The site on this SWIM-type domain-containing protein from Macrococcus poses a mixed chemical problem. A strand offers backbone hydrogen bonds, the helix beside it offers aliphatic side chains, and carboxylates are scattered around both. A binder has to cover the greasy part without stranding polar groups away from water. Every structure here is computed, and every effect on binding is a prediction model's judgment of the interface rather than a measurement.

Target sequence: MNWRSYFKPIILERGKMYCEDDLVEVTYIDKTSINTIVYGTEDYEVEIENIDTDDMTMICDCPYALNDNYCKHIAASMMVFEELEGTVQKTNKKKQNKN

Starting minibinder, 92 residues: QRRRITASVPYGFSDEKVERILRRLRARGLEVLAVGAARDGDGTYYFLFLYPSGDRVSRLAMSYDPDETEDQLVELAARVIERALRRRKRRQ

The predicted pose of the binder on its target:
């Protein structure tokens, strides 16, 4: 599933800027979930669960997200998850493929 | 306060494994204060990592996954902590 399709392009660009500025602190991560604190003028908490499934949920306590929008904080957290899990997943797949 | 942080070691974990993970993270140059194992109210086991973040102690939780190797766990934890330490340098 392409998680980027949930977001407007401008929101994705803003999320990318947050990641490049290292404003995303990971507080929980597993194969399908990530929780973060995203720093800015105000700090917001993000919780993303069941990634890459039909049951995926994306929650942020910022005002934009509370109005049922997909915010830059969620986008930034997904980008961090992709970076972290993508690296581990690629290494794991290479080892299994060679066996 | 000088309490030893002790978590219950879940089935399949050992104090040796937790201590080894901490050593491996520190060998990479990371300021990791403690590594422990914990169980939440739903019975899910996970690792807890404590590390300094500015004038606070930050906490990372990662679920226990029997299909993941110790190398994979250490690498992911290290990446998370490295990002947090980089962020601290940038902010102050």
């Amino acid at each position: 599933m392409n998680w980027r399709s949930y977001f407007k392009p401008i929101i994705l660009e803003r999320g990318k800027m947050y990641c490049e500025d290292d404003l995303v602190e990971v507080t929980y991560i597993d194969k399908t979930s990530i929780n973060t604190i995203v720093y800015g003028t105000e700090d917001y908490e993000v919780e993303i669960e069941n990634i890459d499934t039909d049951d995926m949920t994306m929650i942020c306590d910022c005002p934009y997200a509370l109005n049922d929008n997909y915010c830059k904080h969620i986008a930034a957290s997904m980008m961090v998850f992709e970076e972290l899990e993508g690296t581990v997943q690629k290494t794991n797949k290479k080892k299994q493929n060679k066996n | 306060q000088r309490r030893r942080i002790t978590a219950s070691v879940p089935y399949g974990f050992s104090d040796e494994k937790v201590e080894r993970i901490l050593r491996r993270l520190r060998a990479r140059g990371l300021e990791v204060l403690a590594v422990g194992a914990a169980r939440d109210g739903d019975g899910t086991y996970y690792f807890l990592f404590l590390y300094p973040s500015g004038d606070r102690v930050s906490r990372l939780a990662m679920s226990y996954d029997p299909d993941e190797t110790e190398d994979q766990l250490v690498e992911l934890a290290a990446r998370v902590i490295e990002r947090a330490l980089r962020r601290r340098k940038r902010r102050q």

The binder pairs its third strand with target T27 and I29, lays its second helix against target L84 and V88, and extends an arginine-rich tail toward target D22 and E25. Each mutant is made from the baseline, the best design so far, and compared with it. Swaps are always in the binder.

## Mutant 1

D71G+Q72E changes two neighbors in the second helix. Binder D71 has no lasting contact, and Q72 grazes target V88 and N92. The mutant ranks about level with the baseline and is not kept. G71 remains out of contact and E72 only brushes target N92 and K95, so little seems to be gained or lost.

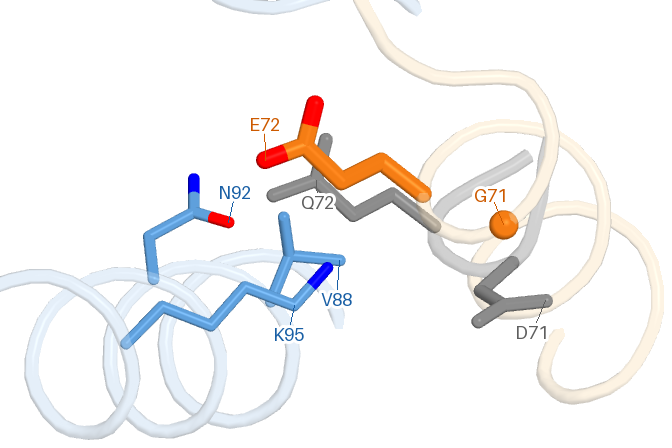
Q72E and D71G near target V88, N92 and K95, with old side chains in gray, new ones in orange and target residues in blue. Dashes in these pictures mark polar contacts in a single prediction; a bond that most other predictions lack is treated as absent in the text.

## Mutant 2

In A27D+S58A+L60I, binder A27 lies away from the target, S58 hydrogen-bonds to target E25, and L60 rests on target V26. By the model, this mutant is far less likely to bind. A58 cannot make the hydrogen bond, I60 spreads across target V26, T27 and Y28, and D27 touches nothing. The lost bond may contribute, but the three swaps cannot be separated.

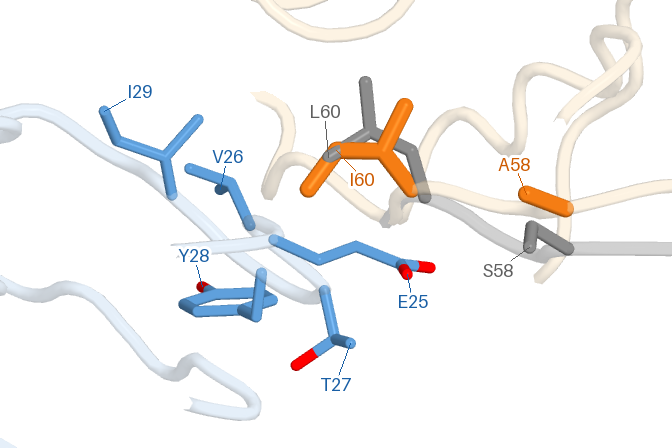
L60I and S58A beside target E25 through I29.

## Mutant 3

A61L+L76H alters strand and helix together. Binder A61 pairs through its backbone with target T27 and I29 and touches target Y28, while L76 sits among target I29, L84 and V88. The pair ranks much lower. L61 keeps the alanine's contacts, but H76 leaves the hydrophobic cluster to hydrogen-bond with target E85, probably a poor exchange for buried leucine surface.

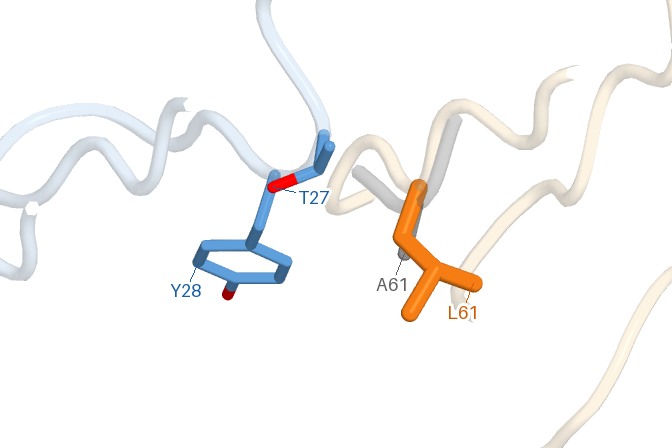
A61L with target T27 and Y28.

## Mutant 4

S58R+L76Y replaces the serine bonded to target E25 and the leucine in that cluster. The ranking drops steeply. The model cannot place the binder with confidence, so there are no new contacts to interpret, although both replacements need more room than the originals.

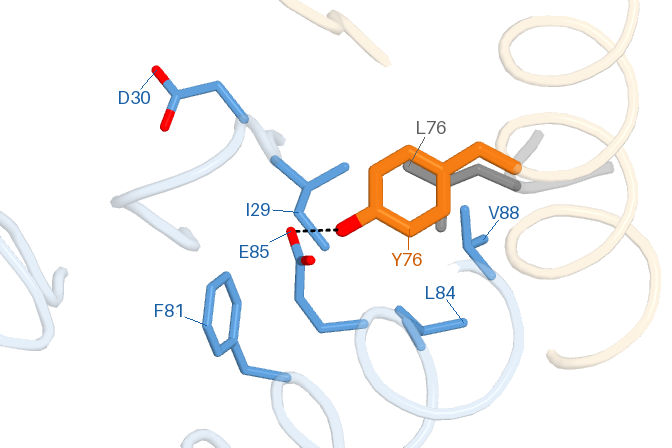
L76Y among target I29, L84, E85 and V88.

## Mutant 5

S63Y+V80L enlarges binder S63, which lies against target D30, and binder V80, which touches target V26 and L84. Binding becomes much less likely, by the model. Again no reliable pose emerges. Crowding at position 80 is plausible but unproven.

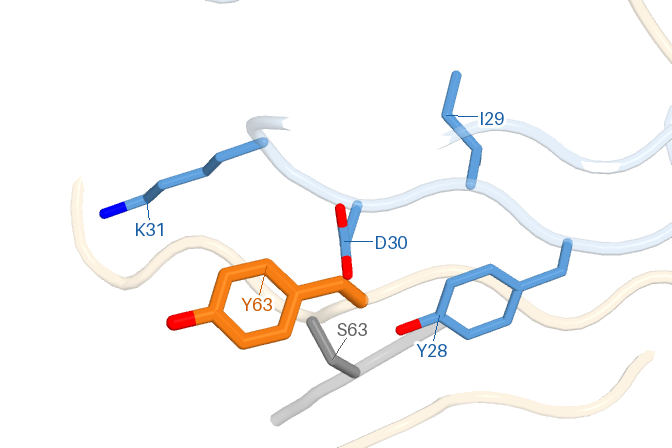
S63Y beside target Y28 through K31.

## Mutant 6

A61Y+Q72T+L76Y revisits the alanine over target Y28, the glutamine grazing target V88, and the leucine among target I29, L84 and V88. It ranks far below the baseline. Yet both tyrosines keep their predecessors' partners, and T72 settles on target V88. The contacts do not explain the drop, though every mutant lacking L76 has so far fared badly.

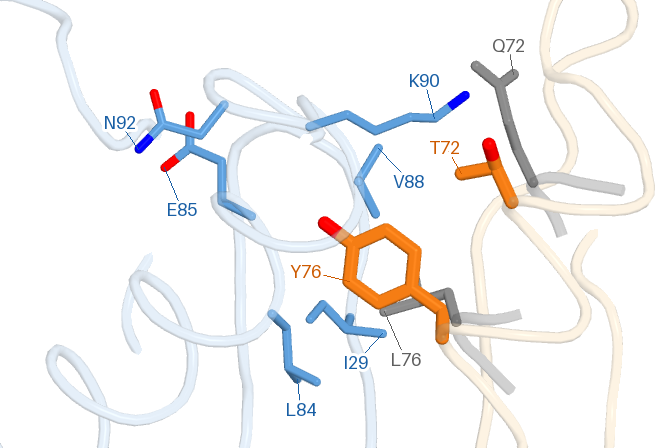
L76Y and Q72T near target I29, L84, E85 and V88.

## Mutant 7

Y51W+R87Q+R90K mainly concerns the tail. Binder Y51 skims target E25 and V26. R87 touches target D22, L23 and Y39 and forms a salt bridge with target E25, while R90 bridges to target D22 and bonds to the backbone of target E20 and D21. The mutant ranks lower. Q87 and K90 touch only target D22, W51 loses contact, and binder S58 loses its hydrogen bond. A thinner polar network over this acidic patch is the likely cost.

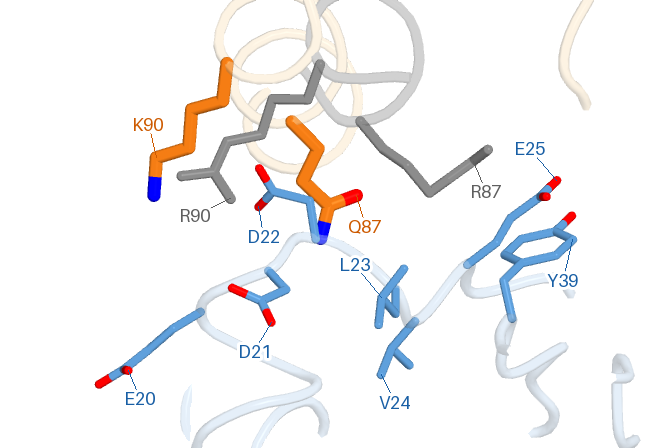
R87Q and R90K with target E20 through E25 and Y39.

## Mutant 8

D65W+E68D changes the loop facing target K31, where binder D65 makes a salt bridge and E68 lies against the lysine. The ranking is essentially unchanged, and the baseline stays. W65 now leans on target K31 while D68 takes over the salt bridge, suggesting that either position can supply the carboxylate.

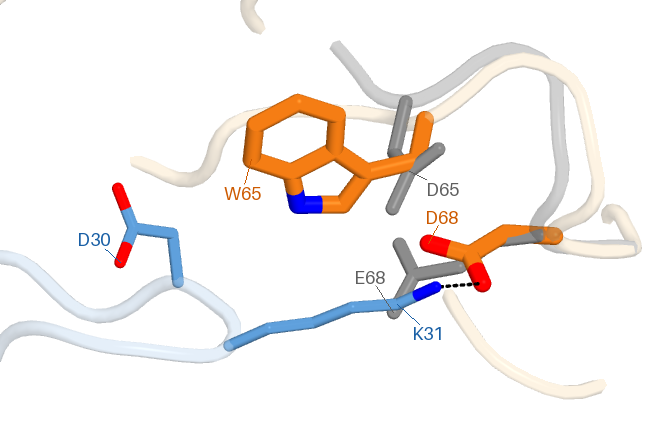
D65W and E68D beside target D30 and K31.

## Mutant 9

A27D+L60I+Q72E recombines earlier swaps at the remote alanine, the leucine on target V26 and the glutamine near target V88. The model finds it less likely to bind. I60 still meets target V26, E72 rests on target V88, and D27 has no partner, so no lost contact accounts for this. Since Q72E was tolerated in mutant 1, suspicion falls on A27D or L60I, both shared with mutant 2.

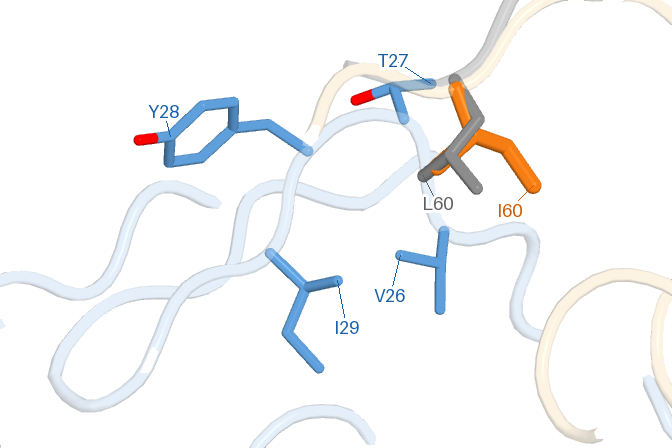
L60I against target V26 through I29.

## Mutant 10

Y51M+E68V+R86H replaces the tyrosine skimming target E25 and V26, the glutamate against target K31, and the arginine salt-bridged to target D22. This combination ranks far lower and has no trustworthy pose. Removing two charges that face opposite charges could matter, but no single swap can be blamed.

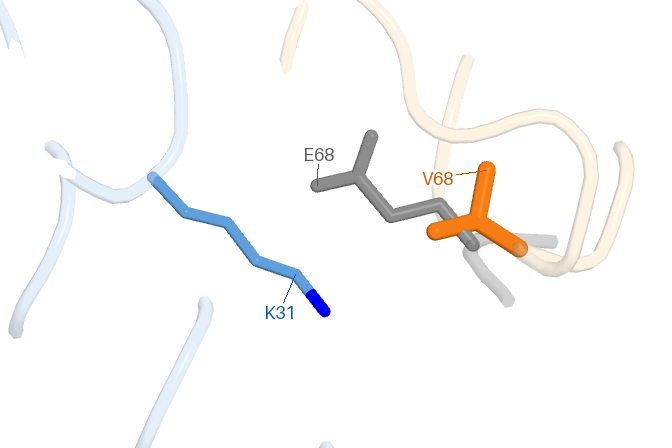
E68V near target K31, with the mutant laid onto the baseline's pose.

## Mutant 11

In S63A+V80F+R83K, binder S63 touches target D30, binder V80 touches target V26 and L84, and R83 lies on target V80 while bridging to target E83. By the model, binding is far less likely. The binder's placement is uncertain, as in the previous mutant that enlarged position 80. Phenylalanine may be too bulky there, and lysine may not reproduce arginine's reach.

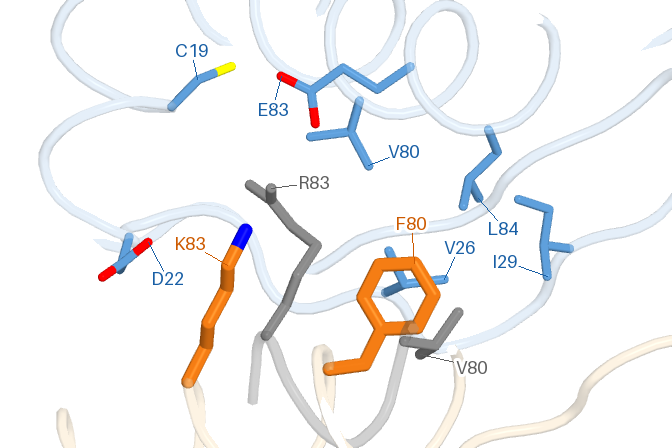
R83K and V80F near target C19, V26, V80, E83 and L84.

## Mutant 12

A61F+Q72Y puts rings in place of the alanine over target Y28 and the glutamine grazing target V88 and N92. The mutant ranks higher and becomes the baseline. F61 preserves the backbone pairing and the contact with target Y28. Y72 lies on target V88 and E85 and hydrogen-bonds to the latter, a natural use of a nonpolar ring with a polar tip. Binder L60 also reaches target Y28 and E75 reaches target V88, although binder V80 loses target L84. Better coverage probably helps, but the two swaps share the credit.

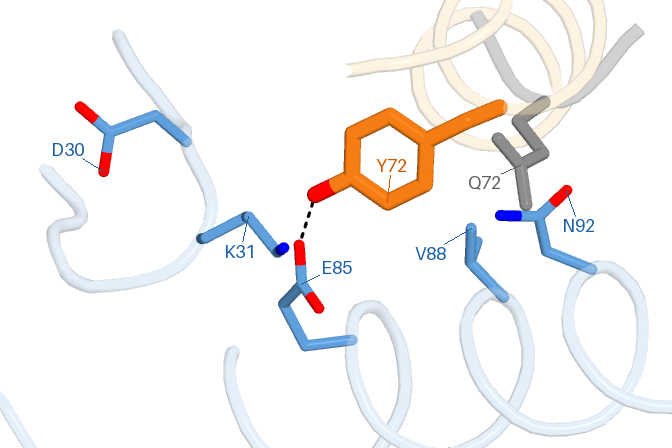
Q72Y with target K31, E85, V88 and N92.

## Mutant 13

R59I+D65S+R79E removes three charged side chains. Binder R59 brushes target V26 and T27, D65 now only skims target K31, and R79 lies on target T87. The result ranks below the new baseline. I59 stays marginal, S65 loses contact, and E79 shifts to target L84. Making the binder more negative opposite an acidic surface may be the penalty.

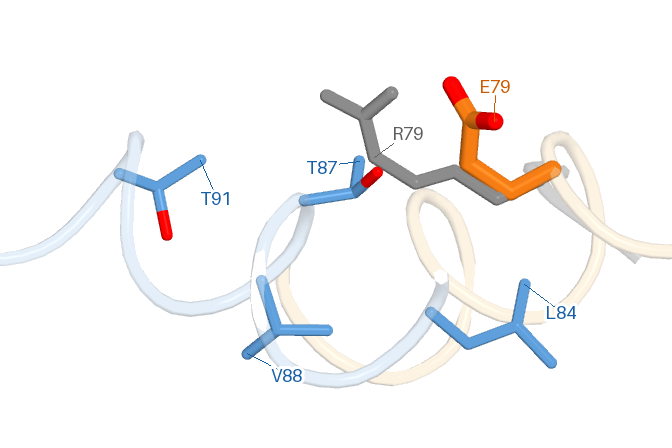
R79E near target L84, T87, V88 and T91.

## Mutant 14

T44R+S58L+S63K changes binder T44, which has no steady partner, S58, bonded to target E25, and S63, now only loosely against target Y28, I29 and D30. This mutant is more likely to bind, by the model, and takes over as the baseline. K63 lies along target Y28 and forms a salt bridge with target D30, plausibly using both its hydrocarbon stem and its charge. L58 rests on target E25, and R44 stays out of contact. The serine's hydrogen bond is gone, as is binder R87's bridge to target E25, so neither appears essential.

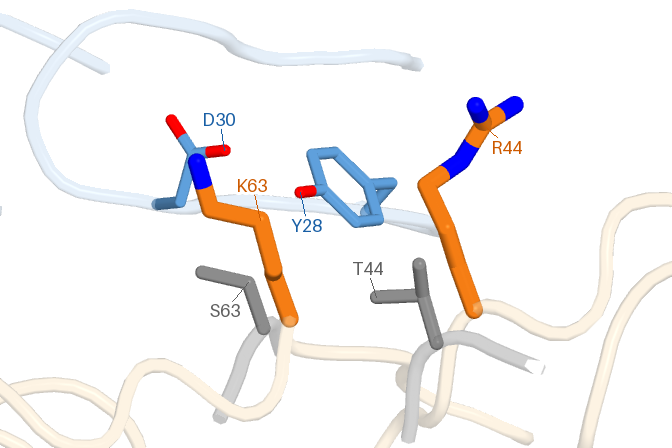
S63K and T44R with target Y28 and D30.

## Mutant 15

E68A+L76T+R83H alters binder E68, now bridged to target K31, and L76 in the hydrophobic cluster. It also replaces R83, which touches target V80, bridges to target E83 and bonds to the backbone of target C19. The ranking falls sharply. A68 touches nothing, T76 only grazes target I29 and E85, and H83 lies on target V80 and L84 without either polar bond. Binder M62 and Y72 lose nonpolar contacts too, so the damage is probably cumulative.

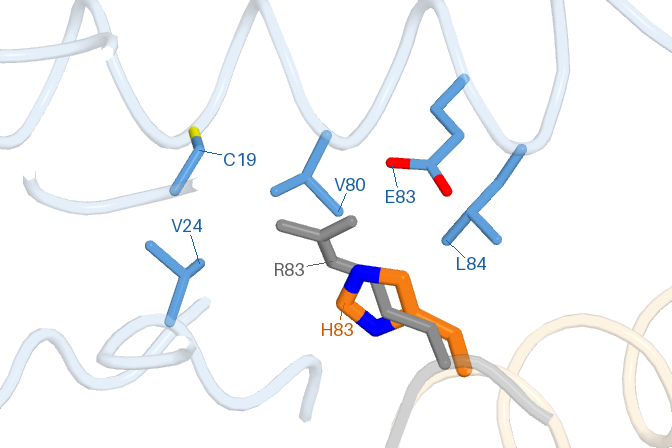
R83H among target C19, V80, E83 and L84.

## Mutant 16

K63E+V80I reverses the charge facing target D30 and adds a carbon to the valine on target V26. The model makes it much less likely to bind. E63 gains a backbone bond with target I29 but puts its carboxylate close to target D30. I80 adds target L84, while binder Y72 loses its bond to target E85. Charge repulsion is a likely contributor.

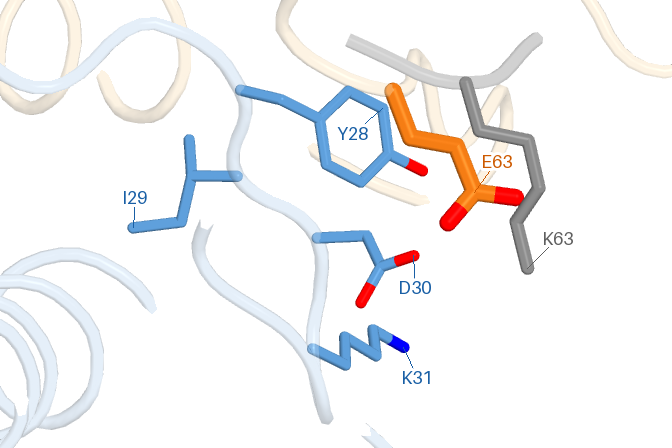
K63E beside target Y28 through K31.

## Mutant 17

Y51M+V80I changes two residues at target V26, which the tyrosine brushes and the valine rests on. It ranks lower. M51 loses contact and I80 reaches target V26, I29 and L84, but binder K63 loses its salt bridge and L60 leaves target Y28. The larger side chain may disturb the neighboring fit. The milder drop than in mutant 16 also supports a cost for K63E there.

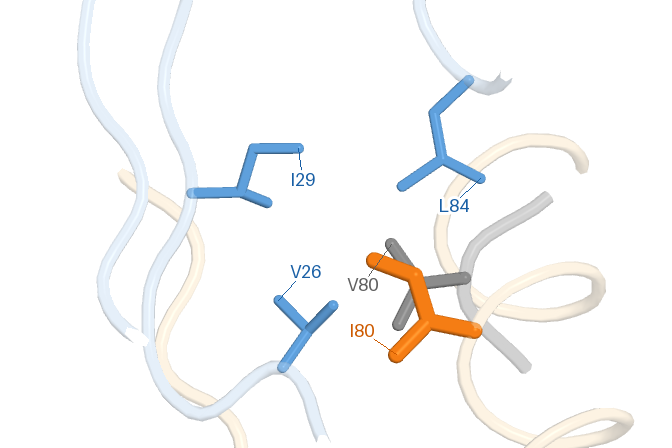
V80I against target V26, I29 and L84.

## Mutant 18

L60K+R83E replaces the leucine on target V26 and Y28 and the arginine engaging target C19, V80 and E83. The mutant lands far lower in the ranking, with no dependable pose. Either a charge on the nonpolar patch or a carboxylate facing target E83 could be responsible.

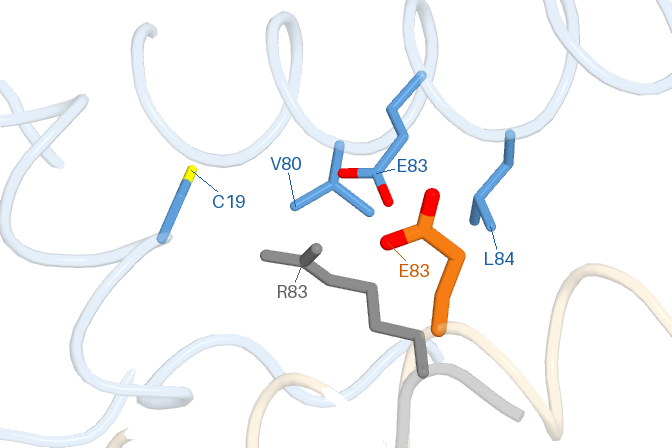
R83E near target C19, V80, E83 and L84, with the mutant laid onto the baseline's pose.

## Mutant 19

L60F+Y72Q enlarges the leucine on target V26 and Y28 and reverts the tyrosine that engages target E85 and V88. It is far less likely to bind, by the model. The pose shifts, F60 only skims target V26 and T27, Q72 loses contact, and binder K63 lets go of target Y28 and its bridge to target D30. Since the starting design managed with Q72, a poor fit of F60 probably adds to the loss of the tyrosine.

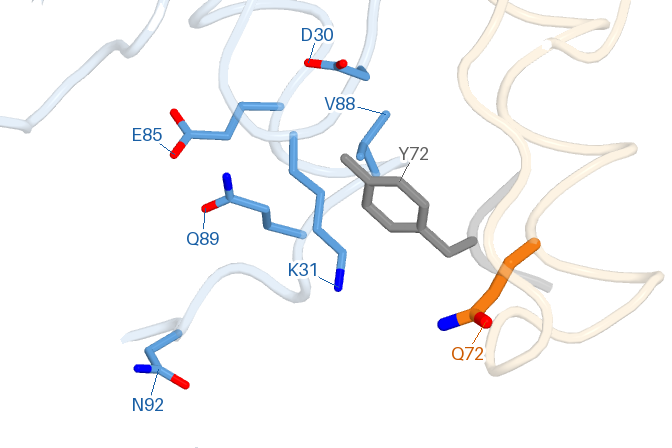
Y72Q near target E85, V88, Q89 and N92.

## What this target wants

The best design is mutant 14, which carries T44R+S58L+A61F+S63K+Q72Y. It ranks above the start, and its predicted interface is confident.

Final sequence: QRRRITASVPYGFSDEKVERILRRLRARGLEVLAVGAARDGDGRYYFLFLYPSGDRVLRLFMKYDPDETEDYLVELAARVIERALRRRKRRQ

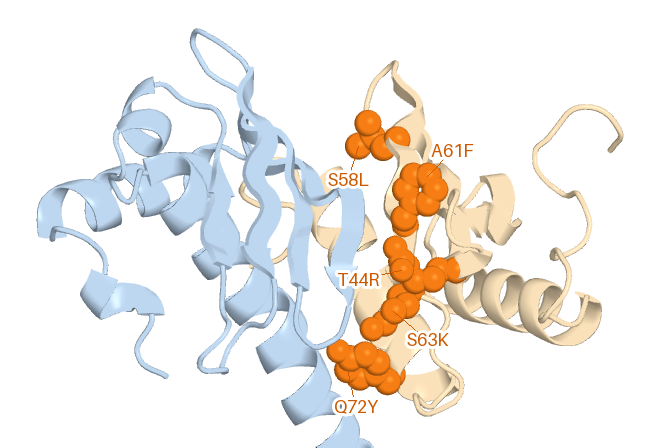
The final complex, with the target in pale blue, the binder in pale orange and side chains that differ from the start as orange spheres.

The predictions favor a paired strand beside a closely fitted aliphatic core. Binder position 61 bonds through its backbone to target T27 and I29, while L60, M62, L76 and V80 cover target V26, Y28, I29, L84 and V88. Every mutant that changed L60, L76 or binder V80 ranked lower, always with other swaps present. The safest reading is to keep the two leucines and the valine, avoiding polar groups or extra bulk there.

Larger side chains are favored around that core: phenylalanine at 61 over target Y28, tyrosine at 72 against target E85 and V88, and leucine at 58 on target E25. These arrived in combinations, so their individual worth is uncertain.

At the rim, the predictions favor matched charges: lysine at 63 for target D30, arginines at 83 and 86 for target E83 and D22, and a loop carboxylate for target K31. They disfavor acids at 63 or 83, and stripping arginines from the second helix and tail.